# Reshaping a helical minibinder against a bacterial peroxiredoxin

The starting design is a 94-residue minibinder that rests its first and third helices against a bacterial thioredoxin-dependent peroxiredoxin, a peroxide-reducing enzyme. All structures and outcomes here are computed, reflecting how good an interface looks in prediction, and none has been checked by experiment.

Target: MKEGTSVRLPRVQTAEGTWLDLEALAREGWLVLFFYPKSGSPGCTLQARRYAALAEEFRKLGAHVLGVSAEPQHIQCAFSERVRVRTVPDPAGHLASIFGVGRFLGHLRRDTVVVNHHLVVEKIWRGTNPLRDADRVLAYLKATSHGPEVTRAD

Starting design: NFKKVQSLMEDAQDNILIIMDNPDLDPEKQKKFIKRQIKAKKELYKLAKKRYKEVKEQLEENPDDEALQYQERYYKDALKVLKYMIKDLKEKLQ

Predicted structure:
Amino acid sequence: MKEGTSVRLPRVQTAEGTWLDLEALAREGWLVLFFYPKSGSPGCTLQARRYAALAEEFRKLGAHVLGVSAEPQHIQCAFSERVRVRTVPDPAGHLASIFGVGRFLGHLRRDTVVVNHHLVVEKIWRGTNPLRDADRVLAYLKATSHGPEVTRAD
Amino acid sequence: NFKKVQSLMEDAQDNILIIMDNPDLDPEKQKKFIKRQIKAKKELYKLAKKRYKEVKEQLEENPDDEALQYQERYYKDALKVLKYMIKDLKEKLQ
């Protein structure tokens, strides 16, 4: 999977059970998918908490942020509520496969993907630093959002 | 015990987020707080490293123990995250 590639995205169910049309979310501005290995680990908790702390900034840019792990829904639900970030179970690896997100010992790699409103893969970061991932994504979107194609929902 | 390390890691996360989110903090107070955070995280790193070694030894004796398997992965990730935090805090002192 390369940046600049057009993608088709499935409908998914969040850990809380809400159905999302990922293509519709991307069309509102940006779709940010941060893939993480394990709910409740220190790195995943810090990463998710940082995305939550920046949620208003992402919202102002029309960016929808979702965490993705291979874990089943019930494992993610408690985590999602505690860290206040929506998460999507990907136990069959369908989302991970679309973006070439690898596995190690049954856990997804820590990769982050941004899809733009044209359903094009805007950016991919592999092996992200959980402390800095959210800030780097936000900085990238701010720098890119000065363009005419970005629609804000604030 | 494991719950103690988890609680200390949550405190470490809360405090790093405070530093990242508070651009209006008095520079002198911020330096003092950052120095305190580096010291605390280095002490937590020592504790987590000791506990990681103990869990690995226990896992050798009971390799199928799911709680030990979870703790081993937790400690391994905690050590990595603490290194990132300490590095970032040291860079902010400059």

Helix 1 lays Gln13 and Leu17 against the target's Leu46, while its Asp14 and Asp21 pair with the target's Arg49 and Arg50. Helix 3 covers the target's Pro42 and reaches the target loop holding Asn129, Pro130 and Leu131. Each mutant is built from the reference, the best design so far, and compared with it. Changes always name binder residues.

## 1. Y84E

Q: What happens when Y84E puts an acid in place of a helix 3 ring?

A: The mutant comes out far behind in the prediction. Tyr84 lies against the target's Asn129 and Pro130, whereas the mutant cannot be placed reliably. Glutamate probably covers that loop poorly.

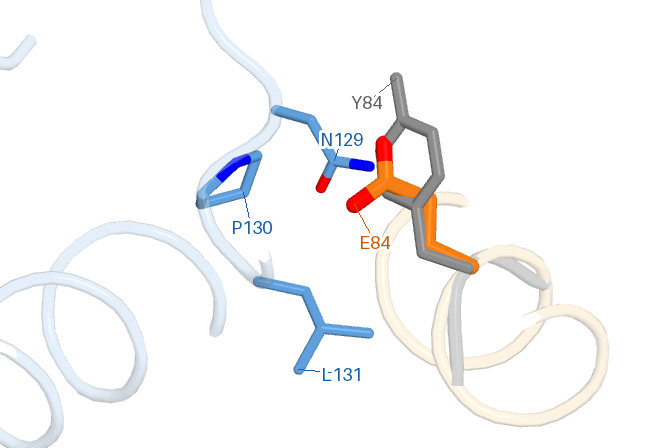
Y84E overlaid on the reference pose by target Asn129, Pro130 and Leu131, with the old side chain gray, the new orange and target residues blue. In every panel, a dashed line is a polar contact in that particular model; the text follows the consensus of the predictions, so the two can differ.

## 2. M20N/D77S/A78R

Q: How does M20N/D77S/A78R, spanning helices 1 and 3, fare?

A: It is far inferior by the score, with no dependable docking. In the reference, Met20 meets target Arg50 and Leu131, Ala78 meets target Pro42, and Asp77 bonds to the target's Gly43 backbone and Arg110. Any of these changes could be responsible.

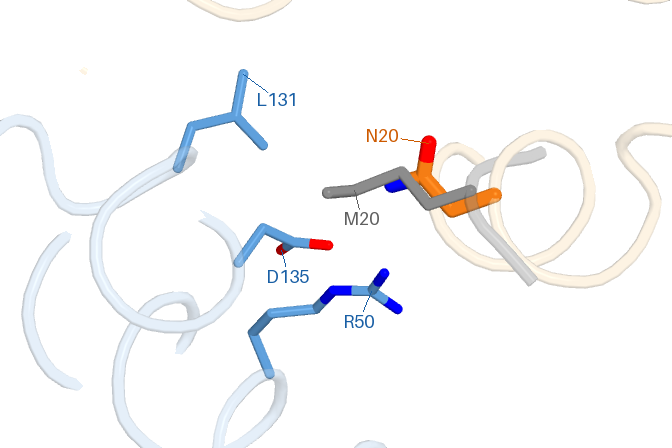
M20N overlaid on the reference pose, with target Arg50, Leu131 and Asp135.

## 3. Q13H

Q: Does helix 1 welcome Q13H?

A: The change is predicted to be strongly deleterious, leaving the binder's placement uncertain. Gln13 hydrogen-bonds to the target's Pro42 backbone and lies against its Thr45 and Leu46. A rigid ring may fit that spot badly.

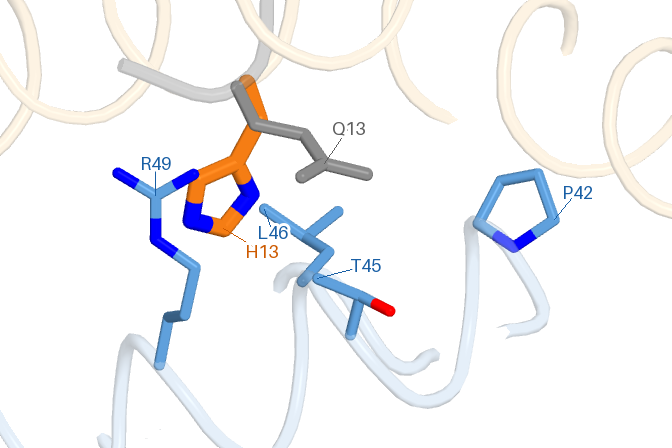
Q13H with target Pro42, Thr45, Leu46 and Arg49.

## 4. D88N

Q: What if D88N removes a charge from helix 3?

A: The mutant falls far behind in the prediction and finds no trustworthy pose. Asp88 touches target Leu131 and forms a salt bridge with target Arg132. Asparagine presumably surrenders that attraction and offers nothing in exchange.

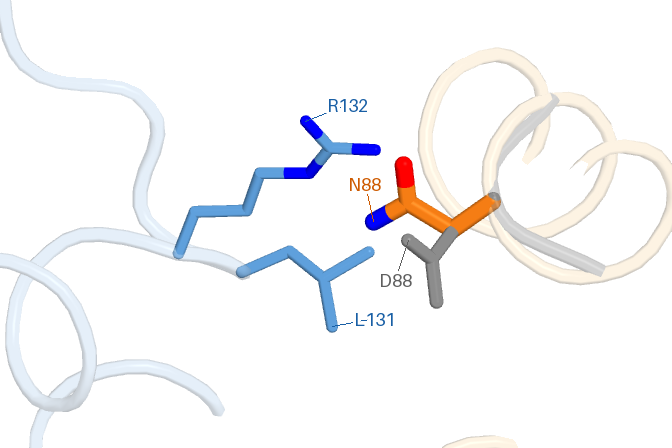
D88N overlaid on the reference pose, with target Leu131 and Arg132.

## 5. D14L

Q: And D14L, which makes a helix 1 position nonpolar?

A: It comes out ahead in the prediction and becomes the reference. Leu14 only grazes target Arg49, but the binder's Glu10 takes over Asp14's salt bridge to it, perhaps from a better angle.

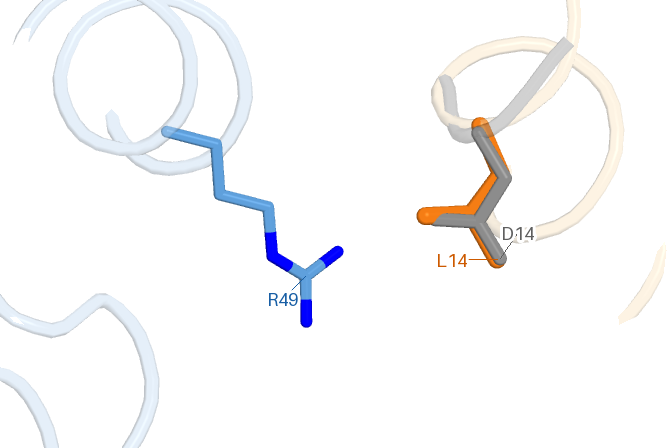
D14L with target Arg49.

## 6. E10R/A78V/D88P

Q: What comes of E10R/A78V/D88P?

A: By the score it is far inferior, and its placement is unreliable. Previously, Glu10 and Asp88 pair with target Arg49 and Arg132, and Ala78 brushes target Pro42. Charge repulsion and a proline disrupting helix 3 are plausible causes, though neither is isolated.

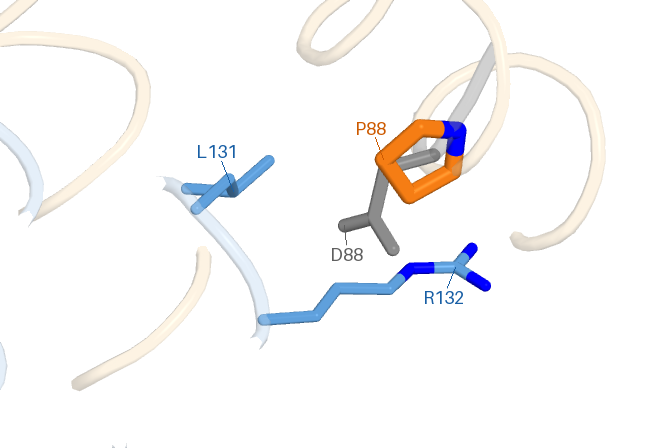
D88P with target Leu131 and Arg132.

## 7. E10K

Q: What does a lone charge reversal, E10K, do?

A: It is predicted to be deleterious. The bridge to target Arg49 disappears, Lys10 finds no lasting partner, and the binder's Leu17 loses contact with target Arg50. This arginine-rich patch seems to prefer an acid here.

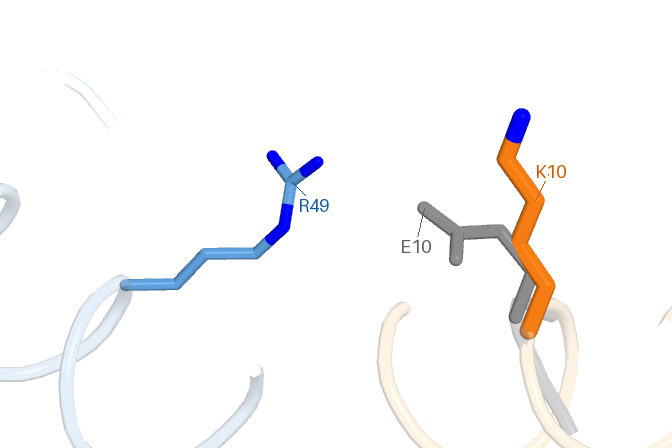
E10K with target Arg49.

## 8. K56L

Q: Does K56L, on helix 2, matter?

A: It is predicted to be neutral and is not kept. Neither lysine nor leucine here stays in contact with the target.

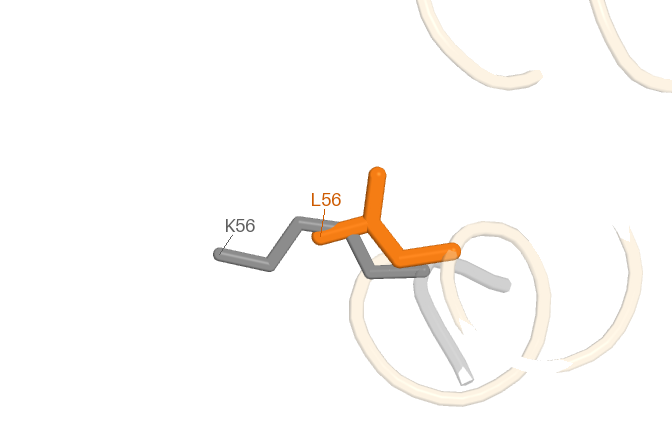
K56L, with no target residue near enough to draw.

## 9. Q13I

Q: How does the branched, nonpolar side chain of Q13I do?

A: It comes out far ahead in the prediction and is carried forward. The backbone hydrogen bond goes, but Ile13 nestles against the target's Pro42, Thr45 and Leu46. Close hydrophobic fit apparently outweighs that bond.

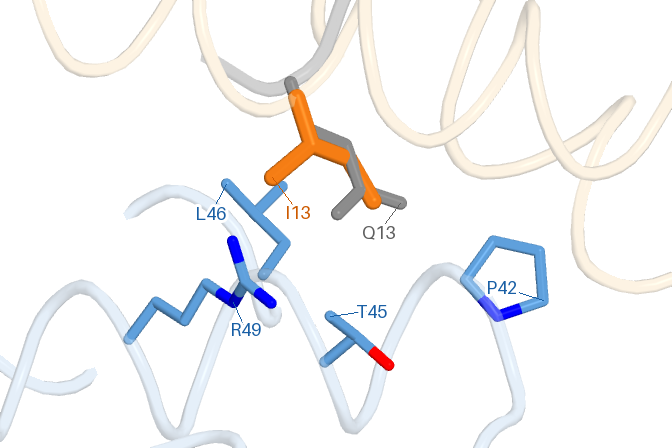
Q13I with target Pro42, Thr45, Leu46 and Arg49.

## 10. I13W

Q: What about going larger, with I13W?

A: This mutant is far inferior by the score. Ile13's fit against target Pro42, Thr45 and Leu46 gives way to an uncertain pose, suggesting that tryptophan is too bulky.

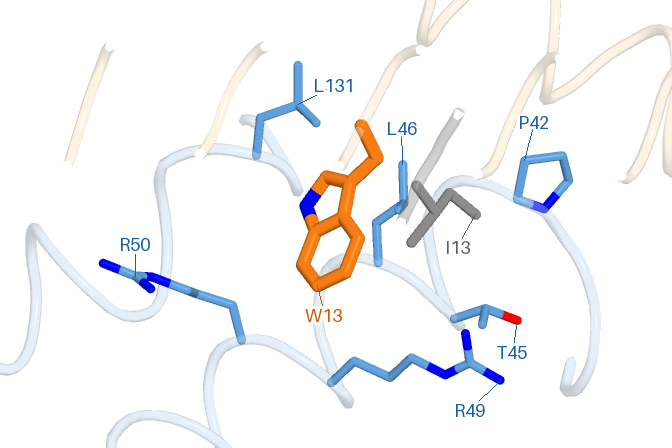
I13W with nearby target residues, including Pro42, Thr45 and Leu46.

## 11. D21M

Q: Where does D21M, late in helix 1, land?

A: About level in the prediction, so the reference stands. Asp21's salt bridge with target Arg50 becomes a glancing touch, implying that the bridge contributes little.

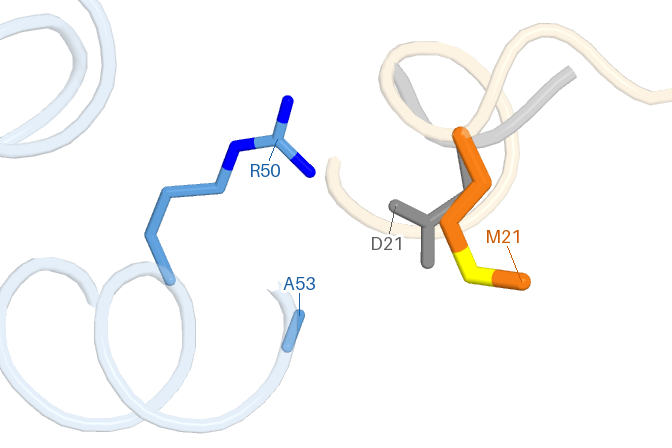
D21M with target Arg50 and Ala53.

## 12. R73S/V81W/M85K

Q: How does helix 3 take R73S/V81W/M85K?

A: The combination is predicted to be strongly deleterious, and no convincing complex emerges. In the reference, Val81 sits on target Pro42, Arg73 skims target His107, and Met85 skims target Leu46 and Leu131. Crowding or a buried charge could be the cause.

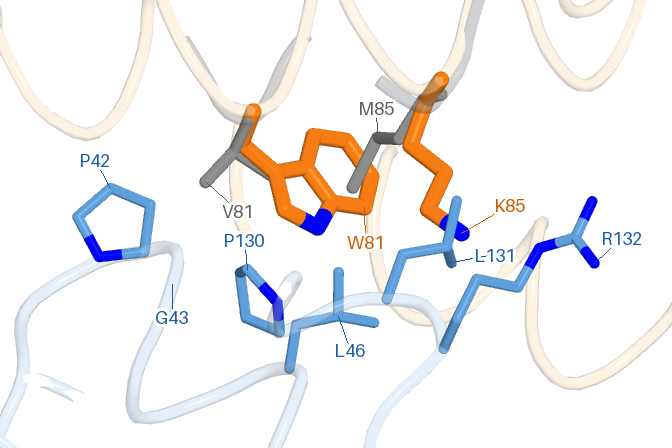
V81W/M85K overlaid on the reference pose, with target residues including Pro42, Leu46 and Leu131.

## 13. L17F

Q: What follows from L17F, an aromatic swap on helix 1?

A: The mutant lands far behind in the prediction. Phe17 keeps leucine's contacts with target Leu46, Arg49 and Arg50, but the binder's Ile13 loses target Pro42 and Thr45. The ring may lever its neighbor away.

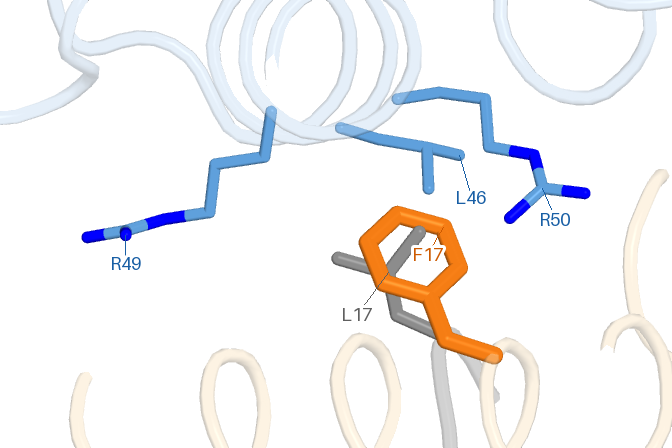
L17F with target Leu46, Arg49 and Arg50.

## 14. I13M/M20I/E91A

Q: How does I13M/M20I/E91A compare?

A: It is far inferior by the score. Position 13 loses target Pro42, position 20 loses target Arg50, and position 91 has no stable contact either way. The binder's Asp77 gains target Ser41, while its Leu17 loses target Arg49. Looser helix 1 packing may be responsible, but no single change can be blamed.

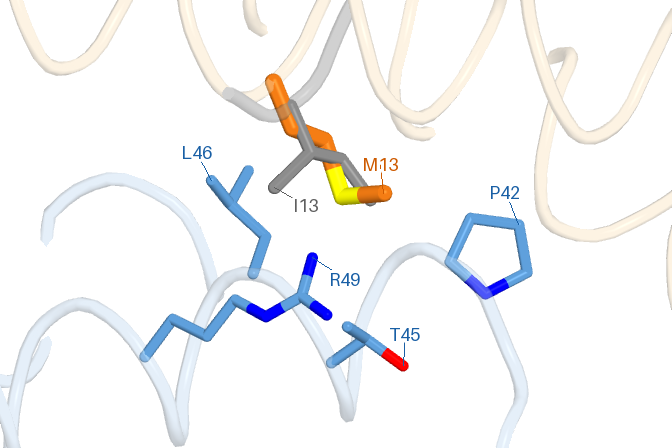
I13M with target Pro42, Thr45, Leu46 and Arg49.

## 15. M85F

Q: What does a ring on helix 3, M85F, bring?

A: It is predicted to be deleterious. Phe85 presses on target Leu46 and Leu131, which methionine merely brushes, but the binder's Leu17 and Ile16 lose those respective partners. The ring seems to compete with helix 1.

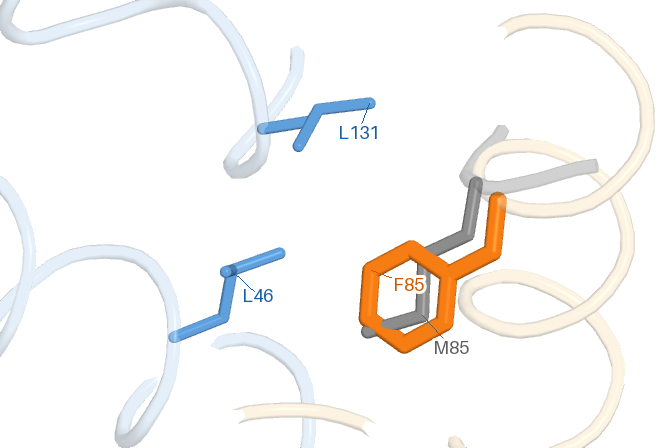
M85F with target Leu46 and Leu131.

## 16. D21S/A48V/D88Y

Q: And D21S/A48V/D88Y, a change in each helix?

A: It is superior by the score and becomes the reference. Ser21 hydrogen-bonds to target Arg50 in place of a salt bridge, and position 48 remains off the interface. Tyr88 trades the bridge to target Arg132 for packing against it, still touching target Leu131. The binder's Lys92 also no longer sits near that like-charged arginine. Tyrosine may supply surface that asparagine cannot, though the credit belongs to the set.

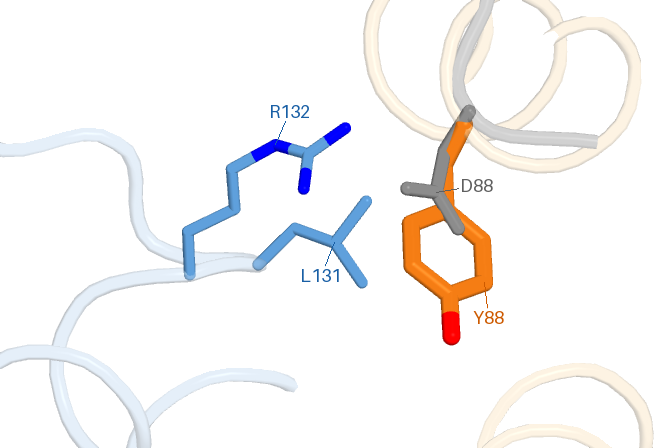
D88Y with target Leu131 and Arg132.

## 17. D77L

Q: Can leucine replace an acid on helix 3, in D77L?

A: The mutant comes out far behind in the prediction, without a reliable pose. Asp77 touches target Pro42, hydrogen-bonds to the target's Gly43 backbone and pairs with its Arg110. Leucine can make neither polar interaction, which likely explains the drop.

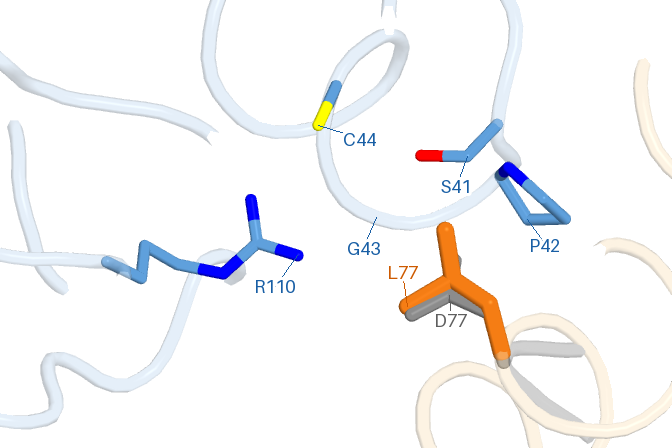
D77L overlaid on the reference pose, with target residues including Pro42, Gly43 and Arg110.

## 18. M85Y

Q: What is the effect of M85Y?

A: It is inferior by the score. Met85 lightly touches target Leu46 and Leu131, while Tyr85 grazes only the latter. So small a contact difference explains little, though phenylalanine also trails here.

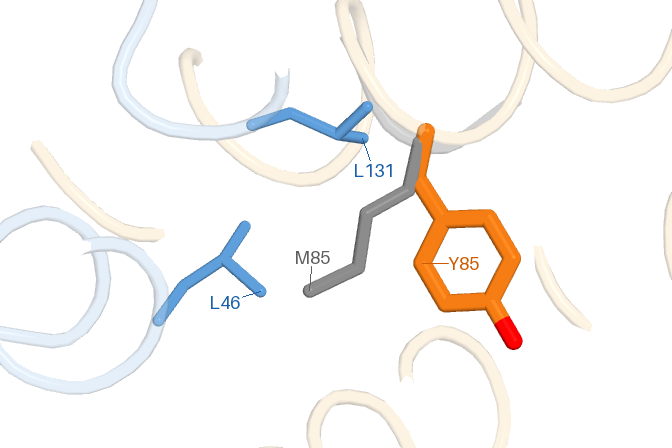
M85Y with target Leu46 and Leu131.

## What this target wants

The best design carries Q13I/D14L/D21S/A48V/D88Y. It comes out far ahead of the start in the prediction, with a confidently modelled interface.

Final design: NFKKVQSLMEDAILNILIIMSNPDLDPEKQKKFIKRQIKAKKELYKLVKKRYKEVKEQLEENPDDEALQYQERYYKDALKVLKYMIKYLKEKLQ

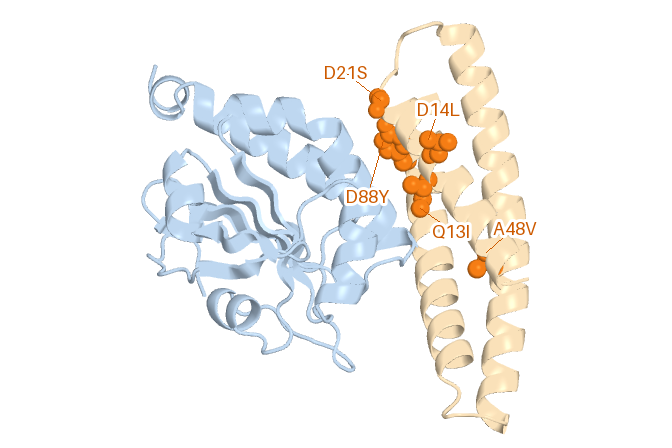
The final complex, with the target pale blue, the binder pale orange and side chains that differ from the start as orange spheres.

The predictions favor close nonpolar packing over the target's Pro42, Leu46 and Leu131. On binder helix 1, that means aliphatic Ile13 and Leu17, supported by Met9, Ile16 and Met20. On helix 3, Tyr74 and Val81 cover target Pro42, while Tyr84 and Tyr88 spread their rings along the target from Asn129 to Arg132.

They also favor acids at particular binder positions: Asp77 for the target's Gly43 backbone and Arg110, and Glu10 for its Arg49 and Arg82. The final model adds binder Glu91 pairing with target Arg132 and binder Arg73 bonding to target His107, neither tested alone. The acids at binder positions 14 and 21 appear dispensable.

On the binder, the predictions argue against rings at 13, 17 and 85, a positive charge at 10, leucine at 77, glutamate at 84 and asparagine at 88. Extra bulk is disfavored wherever it costs neighboring side chains their contacts.